Student: The target is archaeal Ribonuclease P protein component 1: MIMDVRNLPWIGAGLTVVDAADPTLVGRSGLVMDETRNTLQLLEGDRALTLGKAGVSFSIDGFTTVIDGSLMRQRPEDRTNRNYPKV

The starting nanobody is: QVQLQESGGGLVQAGGSLRLSCAASGRIFIIAAMGWYRQAPGKEREFVATILYEGTTSYADSVKGRFTISRDNAKNTVYLQMNSLKPEDTAVYYCAAYELEIDEDTGRRSISAYWGQGTQVTVSS

Modelled complex:
């Protein structure tokens, strides 16, 4: 009954990069268009932006939790069913 | 299918204001994002602004500080408040909607884009 954002579907949600190994990514945001094991594809205005999960920490709009992308390197169907450690 | 209907375009003097509206109708689950694009004669369509369901906005540099996008999620309607209009803002303005679809059989999520027919904005000197 408690919703964990790490187990929610992200396609269709807004995403904001909170921290990144590439500092030019910090603060960038967009609509999650797709997800793979290792990547997130965002629509940022008129541009497609592909984020490697390992290089970013991000938030999903509507939630305050900051997600460590390096821990999210599963296929979407596996991620939504995975038992993640309590934070 | 989602249908989009723009309104609010017209002729205005430079320095003036207009407010565009675009309502989505049809079979709608969730419109994850809505936006405005524009196309002047002889030019490619260009991005103006988008707003996500949760309210996050993005603007083209050429309109920042002058245009404000907003949406009413209950009405599936997006607005563009255009202030301090310039002749270079003259274009057909198109509404876009990005609808979240869920396959009833598989639960698979995807995003589909829909476009309006456009509304003319003309800014005279």
């Amino acid at each position: 009954m408690i919703m964990d954002v790490r187990n929610l579907p992200w396609i269709g949600a807004g995403l904001t990069v909170v921290d990144a190994a590439d500092p030019t990514l910090v603060g960038r945001s967009g609509l999650v268009m797709d997800e793979t094991r290792n990547t997130l594809q965002l629509l940022e205005g008129d541009r497609a932006l592909t984020l490697g999960k390992a290089g970013v920490s991000f938030s999903i709009d509507g939630f305050t939790t900051v997600i460590d992308g390096s821990l999210m390197r599963q296929r979407p169907e596996d991620r939504t069913n995975r038992n993640y450690p309590k934070v | 299918q989602v249908q989009l209907q723009e309104s609010g375009g017209g002729l205005v003097q430079a320095g003036g204001s207009l407010r565009l509206s675009c309502a989505a109708s049809g079979r709608i689950f969730i419109i994850a994002a809505m936006g405005w694009y524009r196309q002047a004669p002889g030019k490619e369509r260009e991005f103006v602004a988008t707003i996500l369901y949760e309210g996050t906005t993005s603007y083209a540099d050429s309109v920042k500080g002058r245009f404000t996008i907003s949406r009413d999620n209950a009405k599936n309607t997006v607005y563009l408040q255009m202030n301090s209009l310039k002749p270079e803002d003259t274009a057909v303005y198109y509404c876009a909607a990005y609808e979240l679809e869920i396959d009833e059989d598989t639960g698979r999520r995807s995003i589909s884009a829909y476009w309006g027919q456009g509304t003319q904005v003309t800014v005279s000197s």

Tutor: Every structure and binding change here is a computed prediction, not a measurement.

Student: Numbering sequentially along each chain, the first round makes the binder swaps L52W and T56N. Is this variant worth pursuing for binding?

Tutor: No, it is predicted to bind far worse. Originally, in CDR2, L52 rests against target L31 and T56 hydrogen-bonds to target D61. The variant has no reliable placement. Tryptophan may be too bulky, but either swap could be responsible. The starting design remains the incumbent.

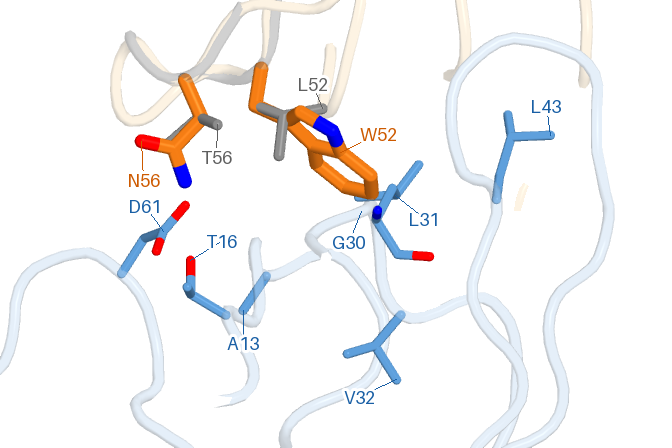
L52W and T56N are overlaid on the earlier pose near target L31 and D61, with old side chains gray, new ones orange and target residues blue. Only one of the repeated predictions is pictured each time, with dashes for its possible hydrogen bonds; some don't hold up in repeat predictions, and the text doesn't count them.

Student: Is L52P likely to make the binder stickier toward the target?

Tutor: No, it is predicted to be far less sticky, so leucine stays. Again no trustworthy pose emerges. Proline may lack leucine's reach toward target L31, and its constrained backbone could distort CDR2.

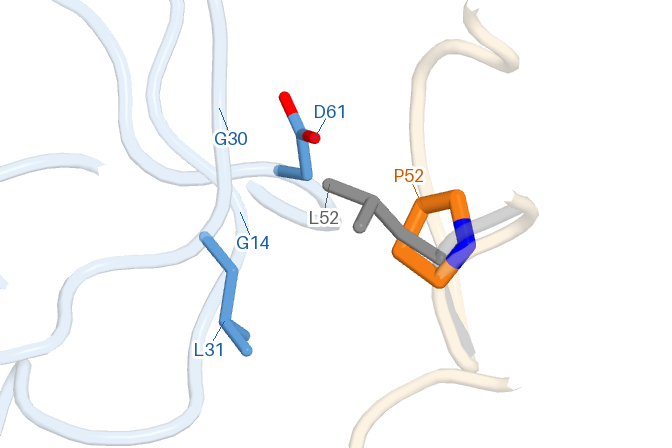
L52P is shown with target G14, G30, L31 and D61.

Student: Is E54S expected to enhance or reduce affinity?

Tutor: It is expected to do neither, and the incumbent stands. E54 in CDR2 lies against target D61, another acid. Serine keeps that contact and adds a hydrogen bond to it, but the seemingly friendlier pairing brings no clear benefit.

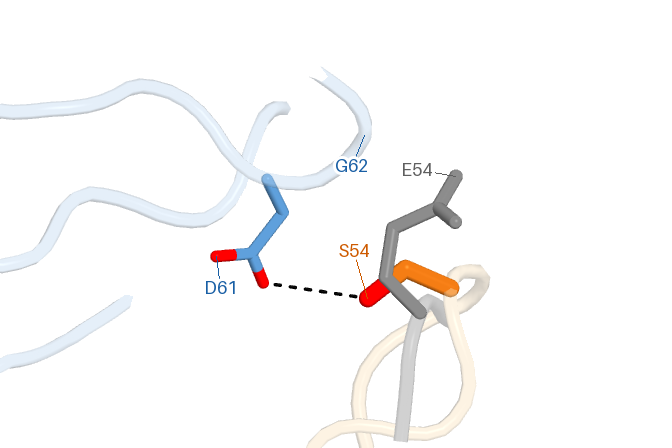
E54S is shown with target D61 and G62.

Student: How does S58N change affinity for the target?

Tutor: It raises predicted affinity, making a new incumbent. S58 in CDR2 only grazes target G45, whereas asparagine settles against it. Glycine leaves its backbone accessible, and the longer side chain plausibly closes a gap to that loop.

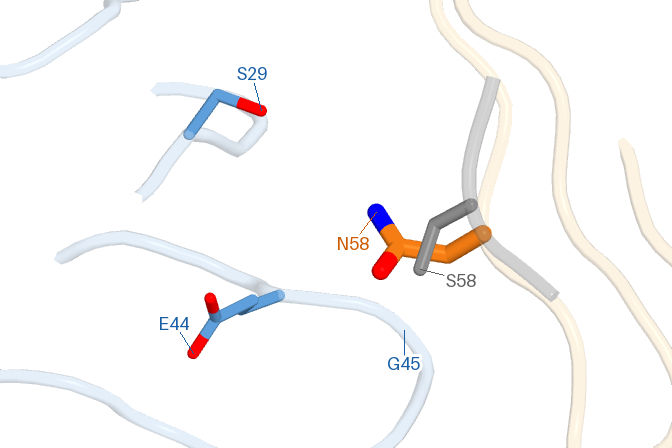
S58N appears beside target S29, E44 and G45.

Student: Estimate whether I111Y improves, impairs or maintains binding.

Tutor: It likely impairs binding, by prediction, so we keep I111. This CDR3 isoleucine sits against the target's hydrophobic I11 and M33. With tyrosine the binder adopts a different pose, where Y111 meets target L8, I60 and F63 and hydrogen-bonds to the backbones of P9 and D61. The ring may not fit the original site.

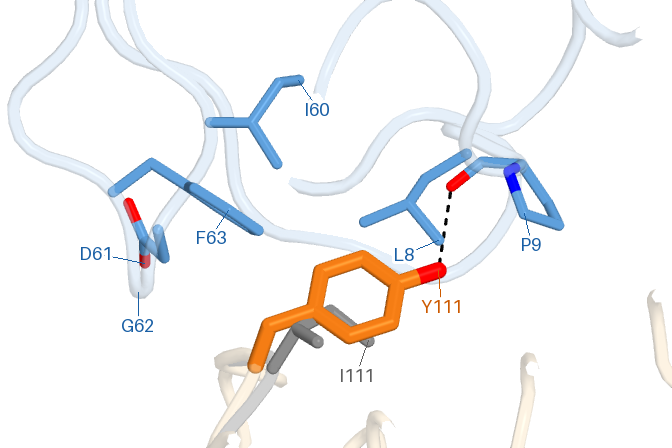
I111Y is shown near target L8, P9, I60 and F63, with the old binder overlaid on the new pose.

Student: Is the variant with Y53R and E54G worth pursuing?

Tutor: Yes, it is predicted to bind better, and both CDR2 swaps carry forward. Position 53 has no lasting target contact either way. Glycine removes a negative charge near target D61 and hardly touches that residue. Relieving repulsion could help, but E54S removed the same charge without benefit. Glycine's flexibility or arginine's charge might matter, and this round cannot separate them.

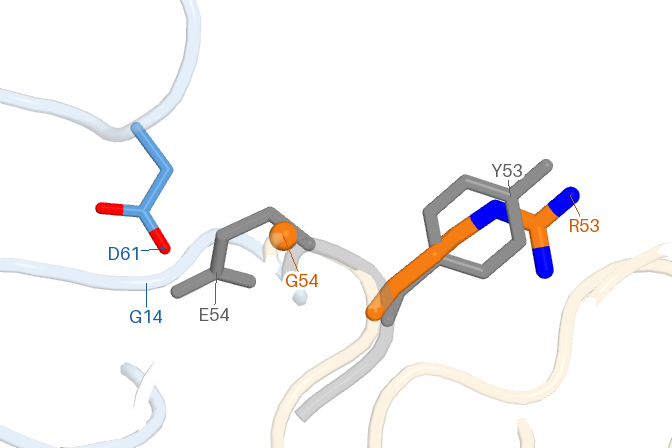
Y53R and E54G are shown with target G14 and D61.

Student: Are G54H and E99Q together likely to make the binder stickier?

Tutor: Yes, it is predicted to be stickier and becomes the incumbent. Histidine lies against target D61, which glycine only brushed, offering contact without a negative charge. E99Q removes an acid from CDR3, though neither residue there steadily touches the target. Either swap could supply the gain.

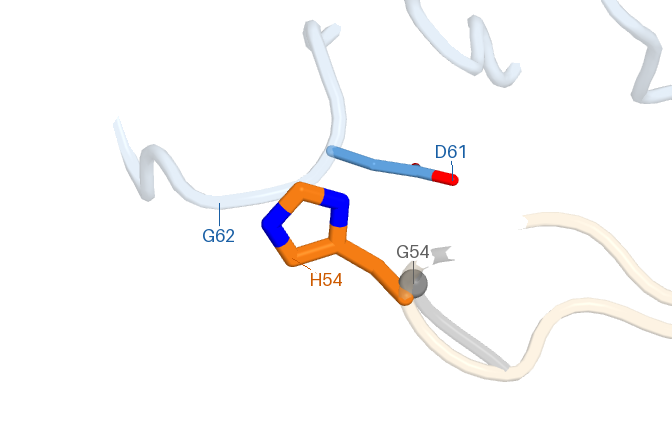
G54H appears beside target D61 and G62.

Student: Should we expect R109M to enhance or reduce affinity?

Tutor: Neither is expected, so R109 stays in CDR3. Both side chains lean on target P9 and I11, suggesting that arginine's hydrocarbon stretch matters more here than its charge. Binder Y98 also picks up contact with target L31, without an overall gain.

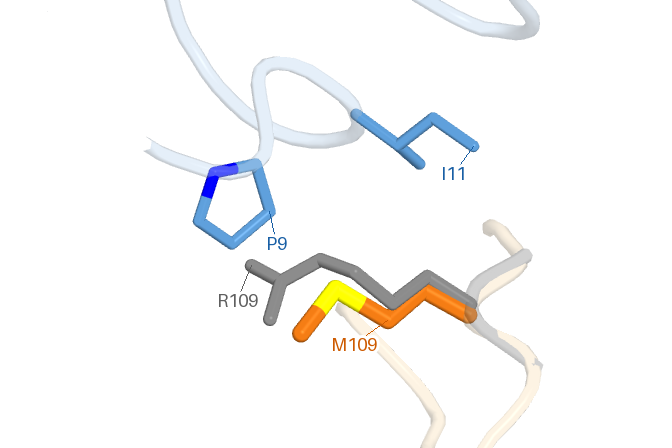
R109M is shown with target P9 and I11.

Student: How does L52R change affinity?

Tutor: It leaves predicted affinity about unchanged, and L52 stays. Leucine covers target G30 and L31. Arginine instead lies along target G14 and G30, hydrogen-bonds to S29 and forms a salt bridge with D61. Elsewhere, binder Y37 gains a hydrogen bond to target G45's backbone, while binder N58 loses G45 and binder I111 shifts from target I11 to G12. Gains and losses may cancel.

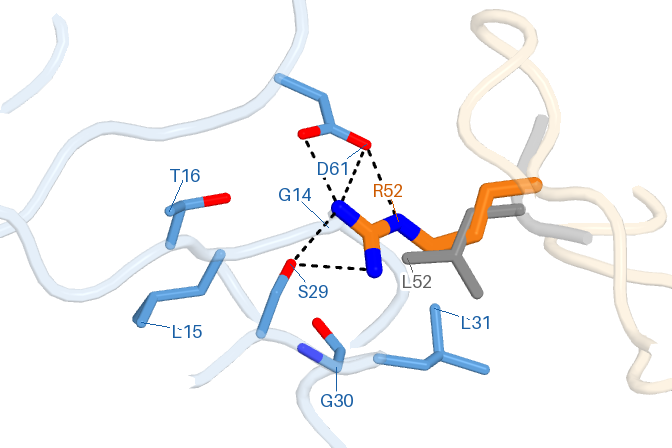
L52R is shown among target G14, S29, G30, L31 and D61.

Student: Would you estimate that H54K with S110F improves, impairs or maintains binding?

Tutor: The pair is predicted to maintain it, and neither is kept. Lysine touches target D61 as histidine does, with no salt bridge evident despite the opposite charges. In CDR3, phenylalanine merely skims target I11, just like serine.

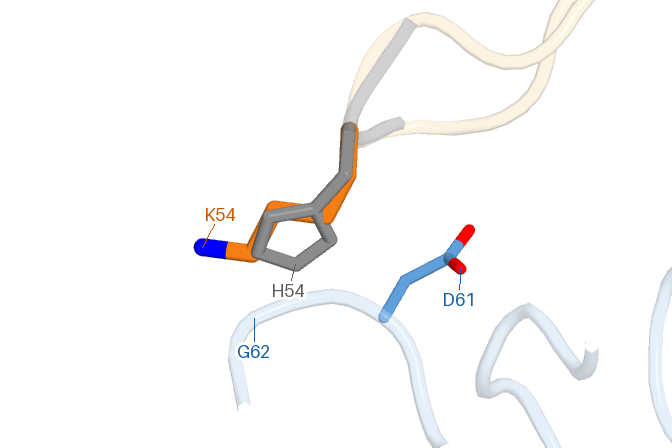
H54K appears beside target D61 and G62.

Student: Is the A32I variant worth pursuing for binding?

Tutor: No, its predicted binding is far worse, so alanine stays. A32 in CDR1 nestles against target G12 and L31, while the variant finds no convincing pose. That close approach probably leaves too little room for a branched side chain.

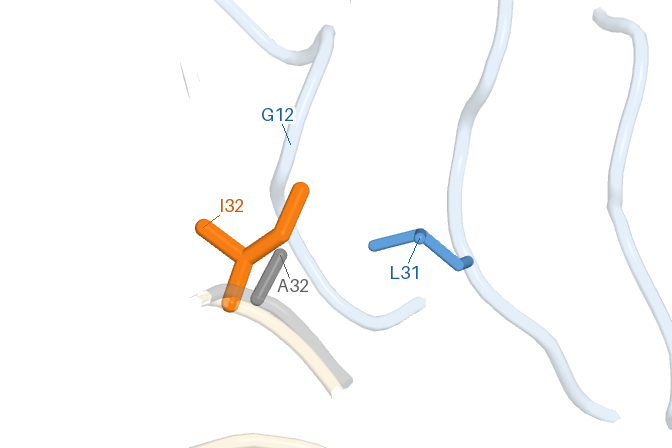
A32I is shown with target G12 and L31.

Student: Is A113K likely to make the binder stickier?

Tutor: Yes, the prediction is stickier, and K113 joins the incumbent. Neither alanine nor lysine at this CDR3 position keeps contact with the target. Binder Y98 gains contact with target L31, but that also happens with R109M without benefit, so the contacts don't explain this result.

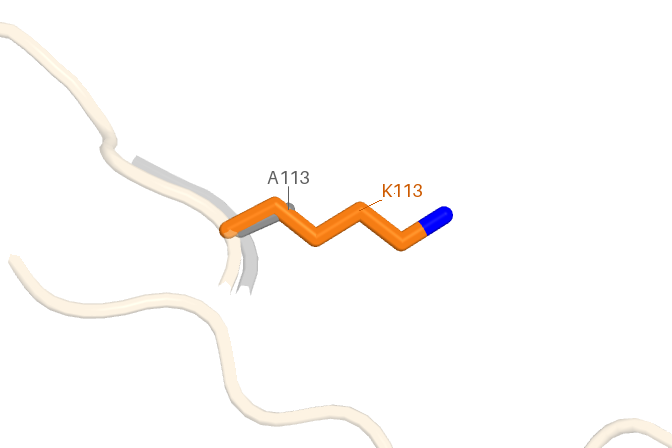
A113K is shown with no target residue close enough to draw.

Student: Is T50N with L52Y expected to be affinity-enhancing or affinity-reducing?

Tutor: It is expected to be strongly reducing, so both are dropped. T50 in CDR2 rests on target G45; asparagine loses that contact, and binder N58 also leaves G45 to hydrogen-bond with target S29. Tyrosine retains leucine's contacts with target G30 and L31, adding G14 and a hydrogen bond to L31's backbone. Loosening the hold on G45 may outweigh those additions, though either swap could cause it.

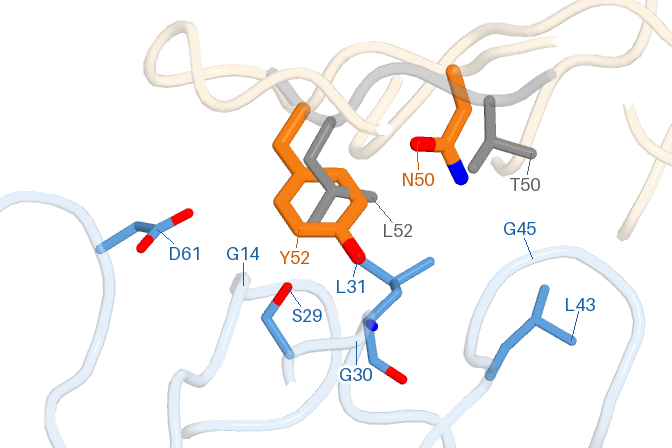
T50N and L52Y are shown among target G14, S29, G30, L31 and G45.

Student: What does I111V do to affinity?

Tutor: It probably leaves it unchanged, as modelled, so the incumbent holds. The shorter valine keeps target M33 but loses target I11. A small hydrophobic side chain seems sufficient here.

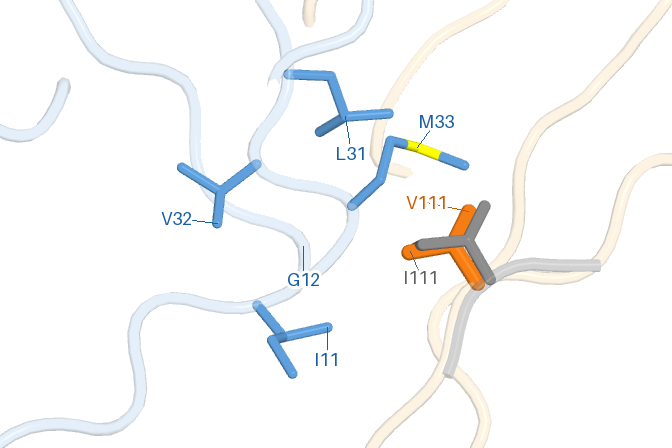
I111V appears near target I11 and M33.

Student: Estimate whether T56I improves, impairs or maintains binding.

Tutor: It is predicted to maintain binding, and T56 stays. Isoleucine gives up the hydrogen bond to target D61 and rests against target G14 and S29 instead. The new packing may compensate, or the bond may contribute little.

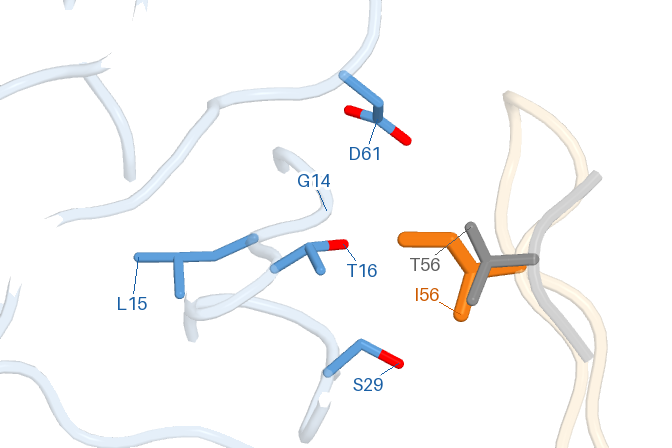
T56I is shown with target G14, S29 and D61.

Student: Is I111E worth pursuing for binding?

Tutor: No, it is predicted to bind far worse and is discarded. Isoleucine lies against target I11 and M33, but glutamate yields no dependable pose. Burying a charge against those nonpolar residues would probably cost favorable interactions with water and offer little in return.

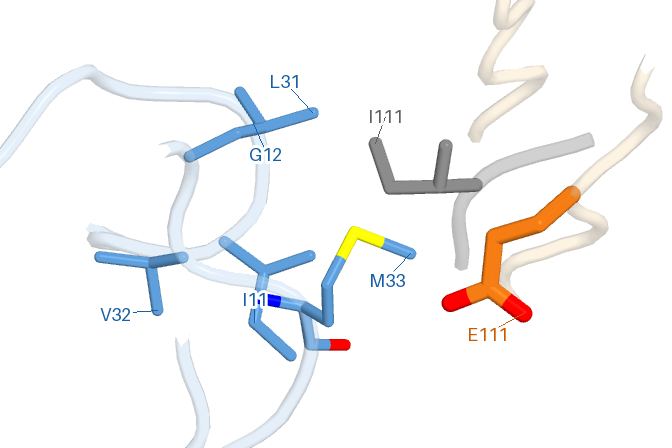
I111E is shown with target I11, G12 and M33.

Student: Are E104S and S110T likely to make the binder stickier?

Tutor: No, predicted binding is about unchanged, so neither CDR3 swap is kept. Position 104 has no persistent target contact before or after, and threonine loses only serine's glancing touch on target I11.

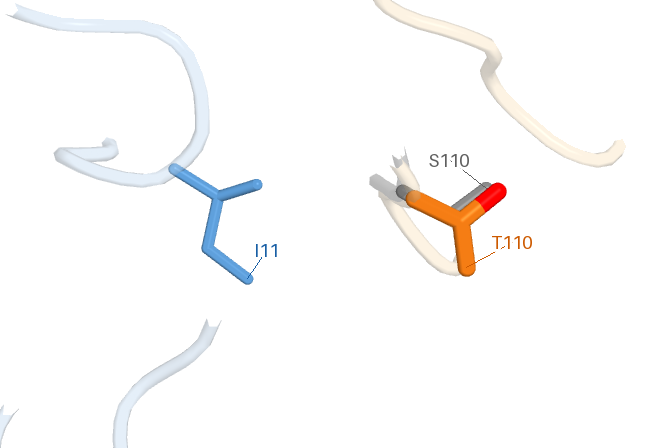
S110T is shown with target I11.

Student: Which design comes out best overall?

Tutor: The incumbent carrying Y53R, E54H, S58N, E99Q and A113K. It has a confidently modelled interface and is predicted to bind far better than the start.

Its sequence is: QVQLQESGGGLVQAGGSLRLSCAASGRIFIIAAMGWYRQAPGKEREFVATILRHGTTNYADSVKGRFTISRDNAKNTVYLQMNSLKPEDTAVYYCAAYQLEIDEDTGRRSISKYWGQGTQVTVSS

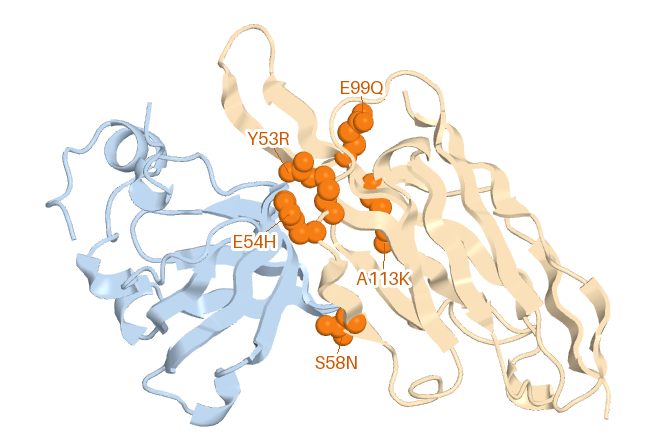
The whole final complex shows the target in pale blue and the binder in pale orange, with side chains that differ from the start as orange spheres.

Student: What does this target want from a binder?

Tutor: The predictions favor snug, largely nonpolar contact around target I11, L31 and M33. Binder A32, L52 and Y98 cover L31, while binder L100, R109 and I111 gather around I11, with I111 also reaching M33. Position 32 seems to need a small side chain, and 111 an aliphatic one such as isoleucine or valine. Position 52 accepts leucine or flexible arginine, and 109 arginine or methionine.

Binder F47, T50 and N58 hold the target's G45 loop, with asparagine preferred over serine at 58. Binder H54 and T56 meet target D61 and tolerate alternatives. Several favored variants make the binder more positive, although others that do so gain nothing, so charge alone is an uncertain guide.

The predictions argue against extra bulk at binder position 32, glutamate or tyrosine at 111, and proline at 52. Aromatic rings at 52 and losing the hold on target G45 also look risky, though that evidence comes from paired swaps.